# Changes at the helical face of a tautomerase-like protein

The target is the tautomerase-like protein from Natrialbaceae.

Target sequence: MPLLQFDTTLSLSPDQKEAFADRVTAIYTEEMATTAGHVAVTIREHESAALHLGRAVEGPLCFLDAEIRRGRPFERKRAFALETMAFVGDRFDVPDENMKVVFTEHRGESMMGVDRVGGEWDGSGGGDGANGGE

Starting binder, the first parent: SDSLEGLTPAQAEAKARARAKRILYHWRDELGSDGFTAGQLASISAQLRIDDAQDVEAARRAQ

Computed backbone of the complex, before any changes:
Amino acid sequence: MPLLQFDTTLSLSPDQKEAFADRVTAIYTEEMATTAGHVAVTIREHESAALHLGRAVEGPLCFLDAEIRRGRPFERKRAFALETMAFVGDRFDVPDENMKVVFTEHRGESMMGVDRVGGEWDGSGGGDGANGGE
Amino acid sequence: SDSLEGLTPAQAEAKARARAKRILYHWRDELGSDGFTAGQLASISAQLRIDDAQDVEAARRAQ
Repeated sequence: MPLLQFDTTLSLSPDQKEAFADRVTAIYTEEMATTAGHVAVTIREHESAALHLGRAVEGPLCFLDAEIRRGRPFERKRAFALETMAFVGDRFDVPDENMKVVFTEHRGESMMGVDRVGGEWDGSGGGDGANGGE
Repeated sequence: SDSLEGLTPAQAEAKARARAKRILYHWRDELGSDGFTAGQLASISAQLRIDDAQDVEAARRAQ
């Protein structure tokens, strides 16, 4: 049930946006052990004056607010953040200094779609995304 | 320019893994206990050992 919200100064073509969303979805499903059908990605583009990060260097900015169900272990969140930053940085030449990832965690029941309402993540680890998790 | 242009999928993946490893080293070495709990730092160090072992194996296969 994740909602992955990107804010960026990148200017992406429609094809680049599709490839962006596809790759981010693949990273999320692998590292968070879930299925692609429940992953939502938004890409909000801004002129350079609209985004700021104090440590930023010359180059584009890209921020992610990952709205996810609470309870995933640090290692899974770390892997997702690292792989996403590596992808965005390599694909679009975004400096490491110019990226930020934040996880905003919710009770499962606060995340709803037409196909399901999220359940509580039990904290058991490995394989928790099979058949129903986000 | 697109830094992935002309790379095979395997080469692009290796490039991404190298970048992720550099960030992970930076977290351990420059942030340390200011950014992480002792348990999180132990987990980061364990992942770096795995990543380093994988790079040694990849280099051995490439000869």

The structures and binding effects described here are all computed predictions; none has been measured in a laboratory.

## The N-terminal loop and both helices

Problem: Sort the mutant carrying Leu4Asn, Ala20Lys and Ser43Asp into one of three bins: stronger binder, weaker binder, or no change.

Solution: Stronger binder, by prediction, so it becomes the parent. Ala20 only touches target Leu82, whereas Lys20 also reaches Ala86 and forms a salt bridge with Glu83. Ser43 hydrogen-bonds to Glu75 and Arg78; Asp43 forms a salt bridge with Arg78 but sits close to the like-charged Glu75. In the loop, Asn4 keeps contact with Arg91 and loses Asp90. The new charge pairs probably help, though the three changes can't be credited separately.

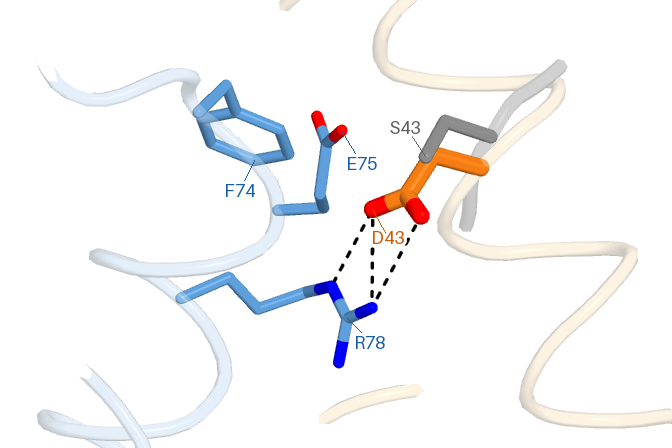
Close-up of Ser43Asp near target residues Phe74, Glu75 and Arg78, with the old side chain in gray, the new one in orange and the target in blue. In every panel, a dashed line is a polar contact in that particular model; the text counts only contacts that most of the models share.

Problem: Would changing Lys20Leu and Ile44Val together tend to improve or spoil binding to the target?

Solution: It is predicted to spoil it badly, and the parent stays. Lys20, on helix 1, pairs with target Glu83, and Ile44, on helix 2, rests against Phe74. Neither replacement has a reliable modelled position, so its new contacts are unknown. Leucine has no charge to offer Glu83, which may be part of the loss.

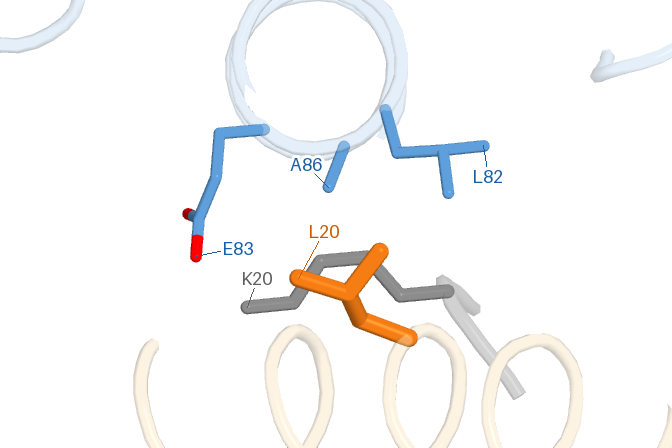
Close-up of Lys20Leu near target residues Leu82, Glu83 and Ala86.

Problem: Is it correct to say that the Asp2Asn mutant outperforms the parent in binding the target?

Solution: Correct; it is predicted to outperform it, and Asn2 is carried forward. Asp2, in the N-terminal loop, makes a salt bridge with target Arg91. Asn2 replaces that with a hydrogen bond and still touches the same residue. Ser1 gains a hydrogen bond to Arg91 through its own backbone, while Asn4 lets go of it. Giving up a salt bridge would not normally suggest a gain, and the contacts don't settle why one appears.

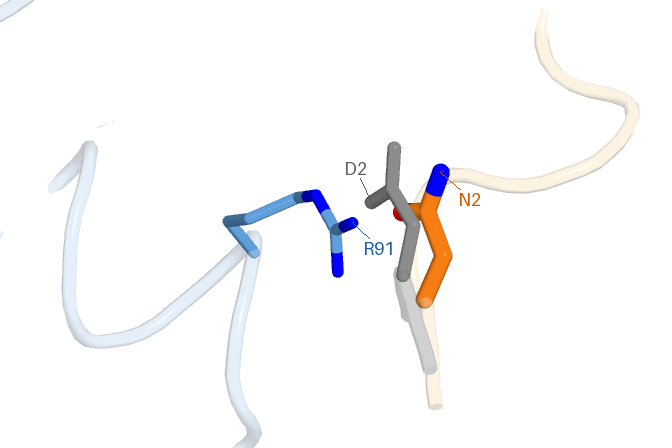
Close-up of Asp2Asn near target residue Arg91.

Problem: What is the binding verdict on Asn2Arg with Gln47Asn?

Solution: Unfavorable: much weaker binding is predicted, and the parent stays. Arg2 loses the contacts with target Arg91 and only grazes Asp93; the backbone hydrogen bonds from Ser1 and Ser3 to Arg91 go too. On helix 2, Asn47 keeps Gln47's hydrogen bond to Arg78 but not its packing. Two positive charges near each other at Arg91 plausibly repel, though the pair doesn't show how much each change costs.

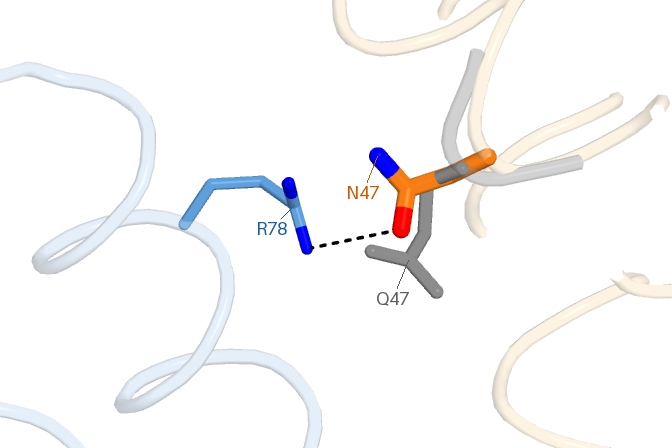
Close-up of Gln47Asn near target residue Arg78.

## The middle of helix 1

Problem: True or false: the combination of Ser1Pro, Arg19Leu and Ile23Asp strengthens binding to the target.

Solution: False; binding is predicted to get much weaker, so the parent is kept. Arg19 is heavily engaged: it forms salt bridges with target Asp90 and Asp96, hydrogen-bonds to the backbone of Gly89 and Val94, and packs against Ala86. Ile23 rests on Leu82 and Asp96. The new side chains have no reliable modelled positions. Removing a positive charge and adding a negative one near target aspartates probably hurts, but the shares are unknown.

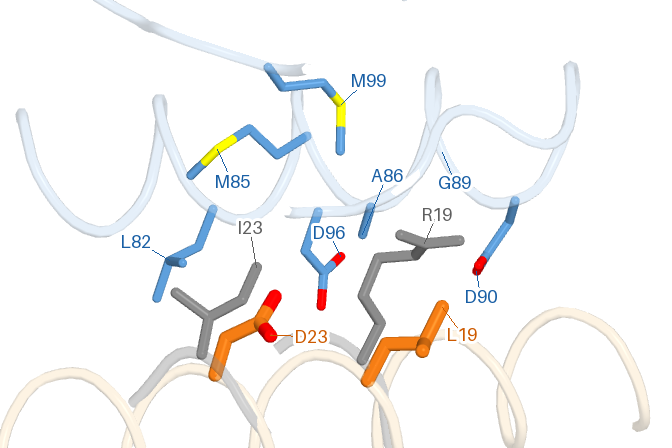
Close-up of Arg19Leu and Ile23Asp, laid onto the earlier design's pose, near target residues including Leu82, Ala86, Asp90 and Asp96.

Problem: Into which bin does the mutant with Arg19Asn, Lys20Tyr and Gln47Glu go: stronger binder, weaker binder, or no change?

Solution: Weaker binder, and by a wide predicted margin; the parent stays. In the parent, Arg19 pairs with target Asp90 and Asp96, Lys20 with Glu83, and Gln47 hydrogen-bonds to Arg78. The replacements cannot be placed with confidence. Two positive charges facing acidic residues disappear at once, a likely burden, but no single change can be blamed.

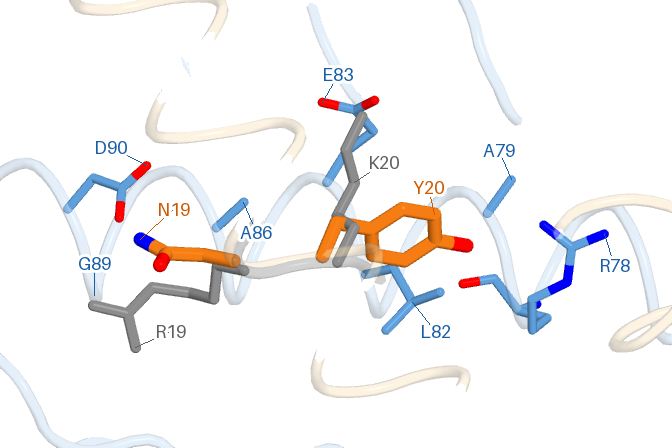
Close-up of Arg19Asn and Lys20Tyr, laid onto the earlier design's pose, near target residues including Leu82, Glu83, Ala86 and Asp90.

Problem: Does Leu24Ala tend to improve or spoil binding to the target?

Solution: It tends to spoil it, according to the prediction, and the parent stays. Leu24 lies against target Leu82; the smaller Ala24 hardly reaches it. Ile23 picks up contact with Met85, evidently without making up the difference. The likely reason is lost nonpolar contact, and here a single change carries the whole effect.

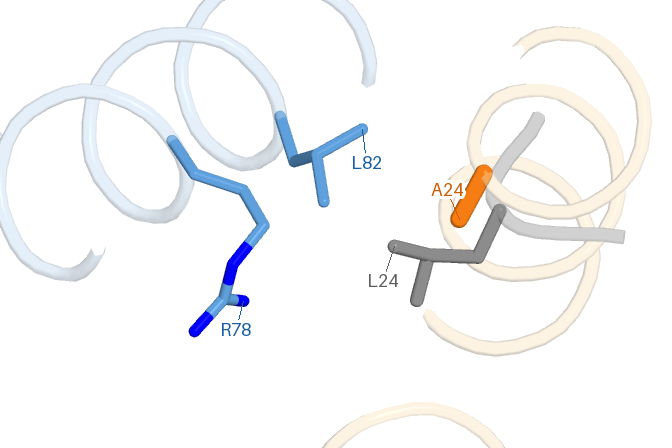
Close-up of Leu24Ala near target residues Arg78 and Leu82.

## Charged and polar neighbours

Problem: Is it correct that the mutant with Asn2Asp and Asp43Glu outperforms the parent?

Solution: Incorrect; it is predicted to underperform, and the parent stays. Asp2 regains the salt bridge with target Arg91, but Ser1's backbone hydrogen bond there is lost. Glu43 keeps the salt bridge with Arg78 while giving up contact with Phe74 and Glu75. The change at position 2 undoes one already predicted to help, so it probably contributes; the effect of Glu43 alone remains open.

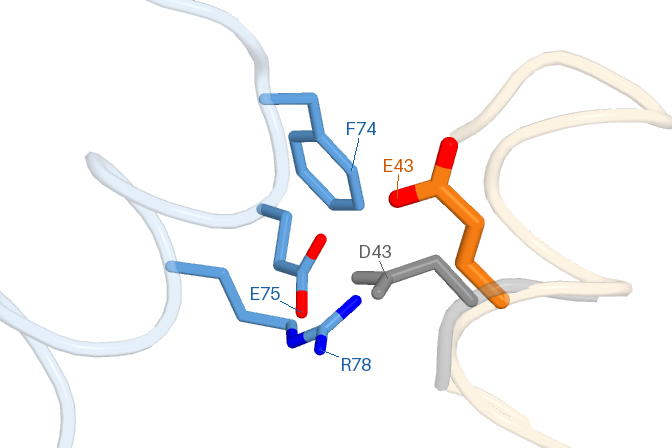
Close-up of Asp43Glu near target residues Phe74, Glu75 and Arg78.

Problem: What is the verdict on Lys20Glu?

Solution: Unfavorable: much weaker binding is expected from the model, and the parent stays. Glu20 still touches target Leu82, Glu83 and Ala86, but the salt bridge with Glu83 becomes a meeting of like charges. Repulsion is the likely reason. Contacts from Ser1 and Asn2 to Arg91 also vanish.

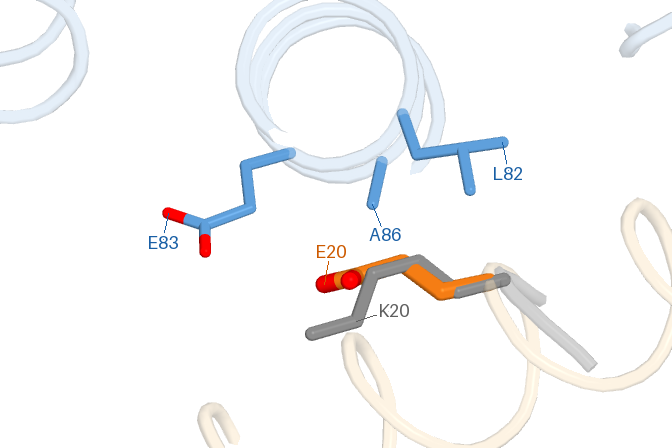
Close-up of Lys20Glu near target residues Leu82, Glu83 and Ala86.

Problem: True or false: Gly39Glu strengthens binding to the target.

Solution: False; predicted binding is essentially unchanged, and the parent stays. Gly39, on helix 2, has no steady contact with the target. Glu39 gains only an unhelpful closeness to the like-charged Glu75, apparently too weak to matter much.

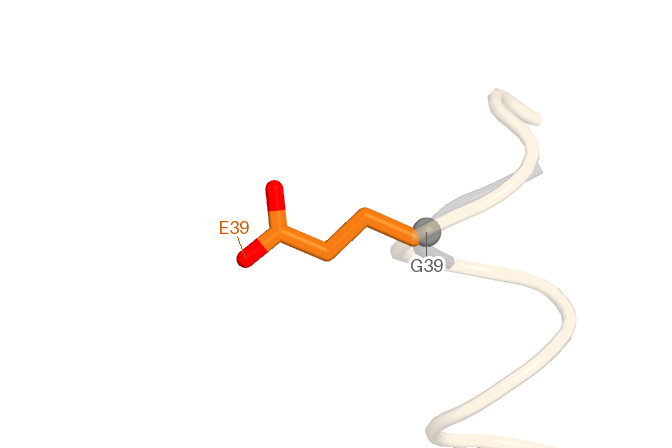
Close-up of Gly39Glu, with no target residue near enough to be drawn.

## The loop at Phe36 and the N-terminal half

Problem: Stronger binder, weaker binder, or no change: where does Phe36Met belong?

Solution: Weaker binder, by prediction; the parent keeps its place. Phe36 sits in the loop between the helices and packs against target Phe74. Met36 has no steady contact with the target at all. Methionine is nonpolar too, so the loss probably reflects the missing aromatic ring beside Phe74.

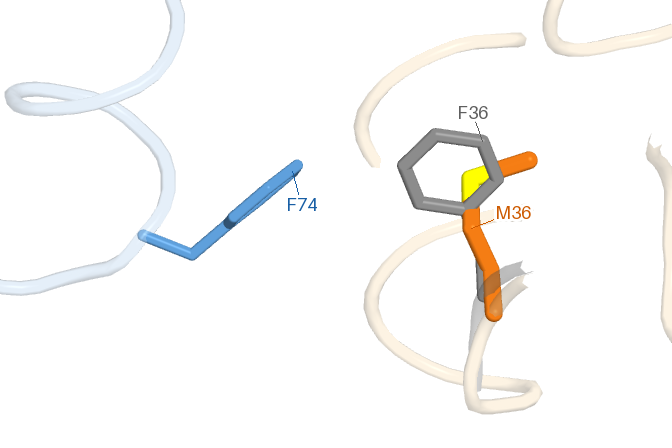
Close-up of Phe36Met near target residue Phe74.

Problem: Do Ser3Ile, Arg22Gln and Leu24Gly, made together, improve or spoil binding?

Solution: They are predicted to spoil it severely, and the parent stays. Ser3 shares a backbone-to-backbone hydrogen bond with target Arg91, Arg22 just grazes Asp96, and Leu24 packs on Leu82. None of the new residues has a dependable position. Glycine has no side chain to cover Leu82, and alanine there is already predicted to cost binding, so Leu24Gly is a likely contributor, not a proven one.

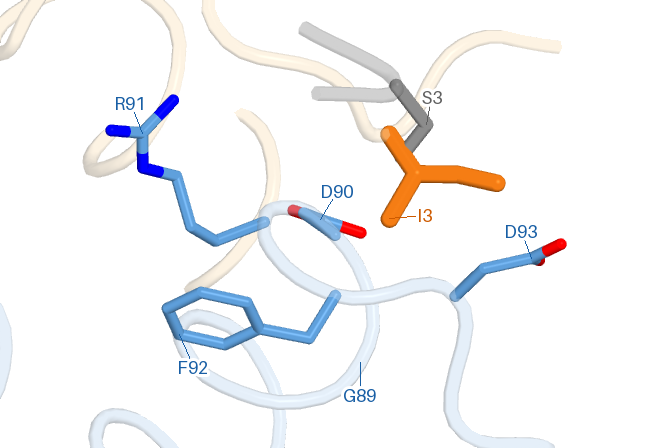
Close-up of Ser3Ile near target residues Gly89, Asp90, Arg91, Phe92 and Asp93.

## Position 20 and its surroundings

Problem: Is it correct to say that Lys20Arg outperforms the parent?

Solution: Incorrect; the prediction has it underperforming, and the parent stays. Arg20 keeps the positive charge, the salt bridge with target Glu83 and the contact with Leu82, but no longer touches Ala86. Charge alone is evidently not enough here; the bulkier arginine may simply fit less well.

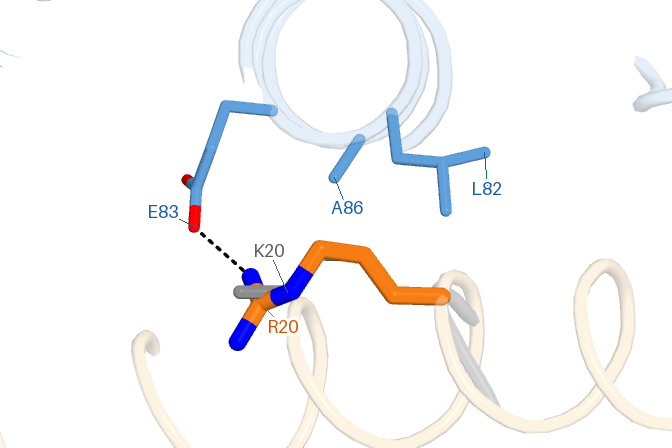
Close-up of Lys20Arg near target residues Leu82, Glu83 and Ala86.

Problem: What is the verdict on Gln40Phe with Gln47His?

Solution: Unfavorable: binding is predicted to be far weaker, and the parent stays. Both positions are on helix 2, where Gln40 packs on target Phe74 and Gln47 hydrogen-bonds to Arg78. The model gives no trustworthy placement for either new side chain, so the contacts leave the cause open.

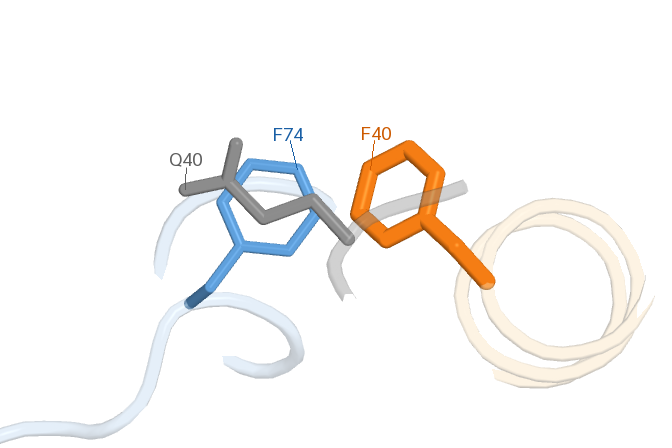
Close-up of Gln40Phe, laid onto the earlier design's pose, near target residue Phe74.

Problem: True or false: Asn2Asp, Lys20Arg and Leu24Val together strengthen binding.

Solution: False; binding is predicted to get much weaker, and the parent stays. The parent's contacts at stake are Asn2 with target Arg91, Lys20 with Glu83, and Leu24 with Leu82. The new ones can't be read reliably. Lys20Arg is predicted to weaken binding by itself, so it probably adds to the loss; Leu24Val is not isolated.

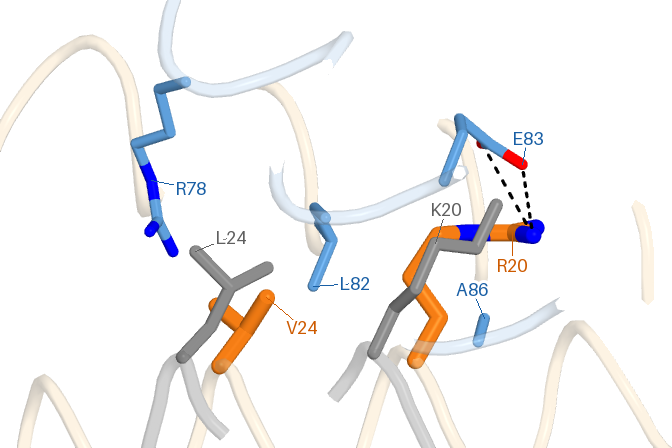
Close-up of Lys20Arg and Leu24Val near target residues Arg78, Leu82, Glu83 and Ala86.

Problem: Sort Lys20Ile: stronger binder, weaker binder, or no change?

Solution: Weaker binder, the model predicts, and the parent stays. Ile20 still packs on target Leu82, Glu83 and Ala86 but has no charge to pair with Glu83. Arg17 forms a salt bridge with Glu83 instead, yet this doesn't rescue the mutant. A positive charge at position 20 itself therefore seems useful.

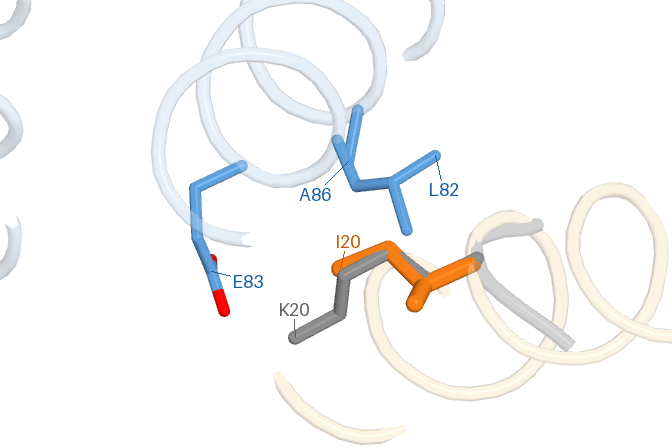
Close-up of Lys20Ile near target residues Leu82, Glu83 and Ala86.

## Helix 1, helix 2 and the loop between them

Problem: Does pairing Ala16Ser with Gly35Tyr improve or spoil binding to the target?

Solution: It is predicted to improve it, and the mutant becomes the parent. Position 16, on helix 1, hydrogen-bonds through its backbone to target Asp90 both before and after. Position 35, in the loop, has no steady target contact either way. The contacts therefore don't explain the gain, nor say which change brings it.

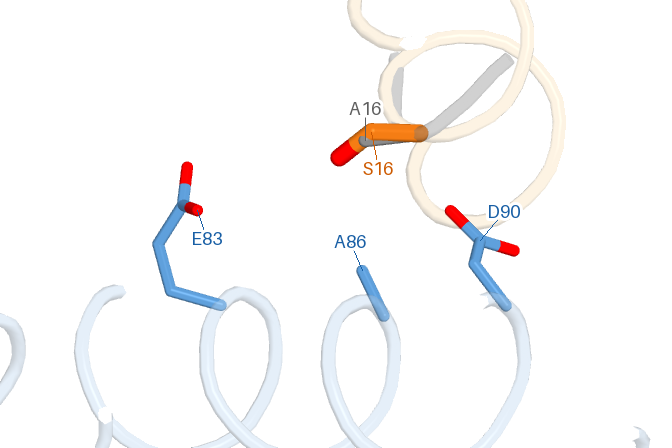
Close-up of Ala16Ser near target residues Glu83, Ala86 and Asp90.

Problem: Is it correct that Leu24Ala, Ala38Pro and Asp51Phe together outperform the parent?

Solution: Incorrect; predicted performance is on par, and the parent stays. Ala24 again nearly loses target Leu82, Phe51 only brushes it, and Pro38, like Ala38, has no steady contact. Ile23 and Trp27 gain Met85. Since Leu24Ala alone is predicted to weaken an earlier parent, something here may compensate, but the source is unclear.

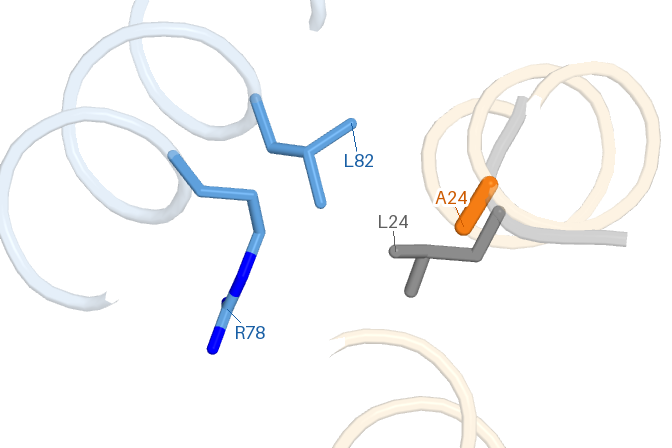
Close-up of Leu24Ala near target residues Arg78 and Leu82.

## The whole interface

The best design overall is the parent carrying Asp2Asn, Leu4Asn, Ala16Ser, Ala20Lys, Gly35Tyr and Ser43Asp, predicted to bind far better than the starting binder.

Final sequence: SNSNEGLTPAQAEAKSRARKKRILYHWRDELGSDYFTAGQLADISAQLRIDDAQDVEAARRAQ

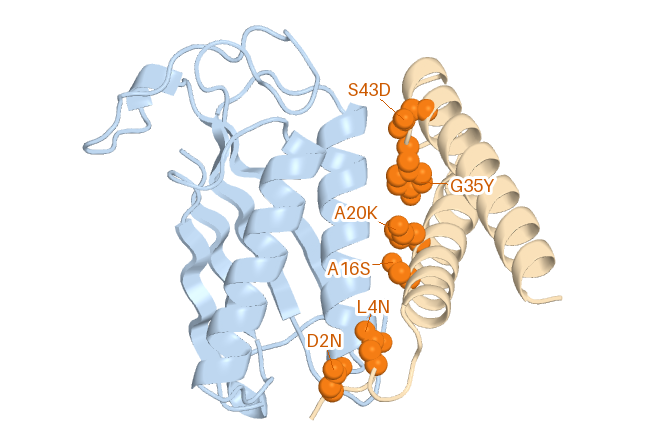
The whole final complex, with the target in pale blue, the binder in pale orange and the side chains that differ from the start as orange spheres.

What does this target want from a binder? On helix 1, the predictions favor a lysine at position 20, beside target Glu83 and Ala86: arginine, isoleucine and glutamate each do worse alone, glutamate worst. Arg19 should probably stay positive to face Asp90 and Asp96, though it is only ever changed in company. Leu24 is best kept large and nonpolar against Leu82, with some doubt, since its loss can seemingly be offset.

In the N-terminal loop, asparagine is favored over aspartate at position 2, near Arg91, and a positive charge there looks unwise. In the loop between the helices, an aromatic at position 36 suits Phe74. On helix 2, Asp43 pairs with Arg78, and Gln47 seems worth keeping, although neither is tested alone. Above all, the predictions advise against placing negative charge beside Glu83 or giving up the nonpolar contacts with Phe74 and Leu82.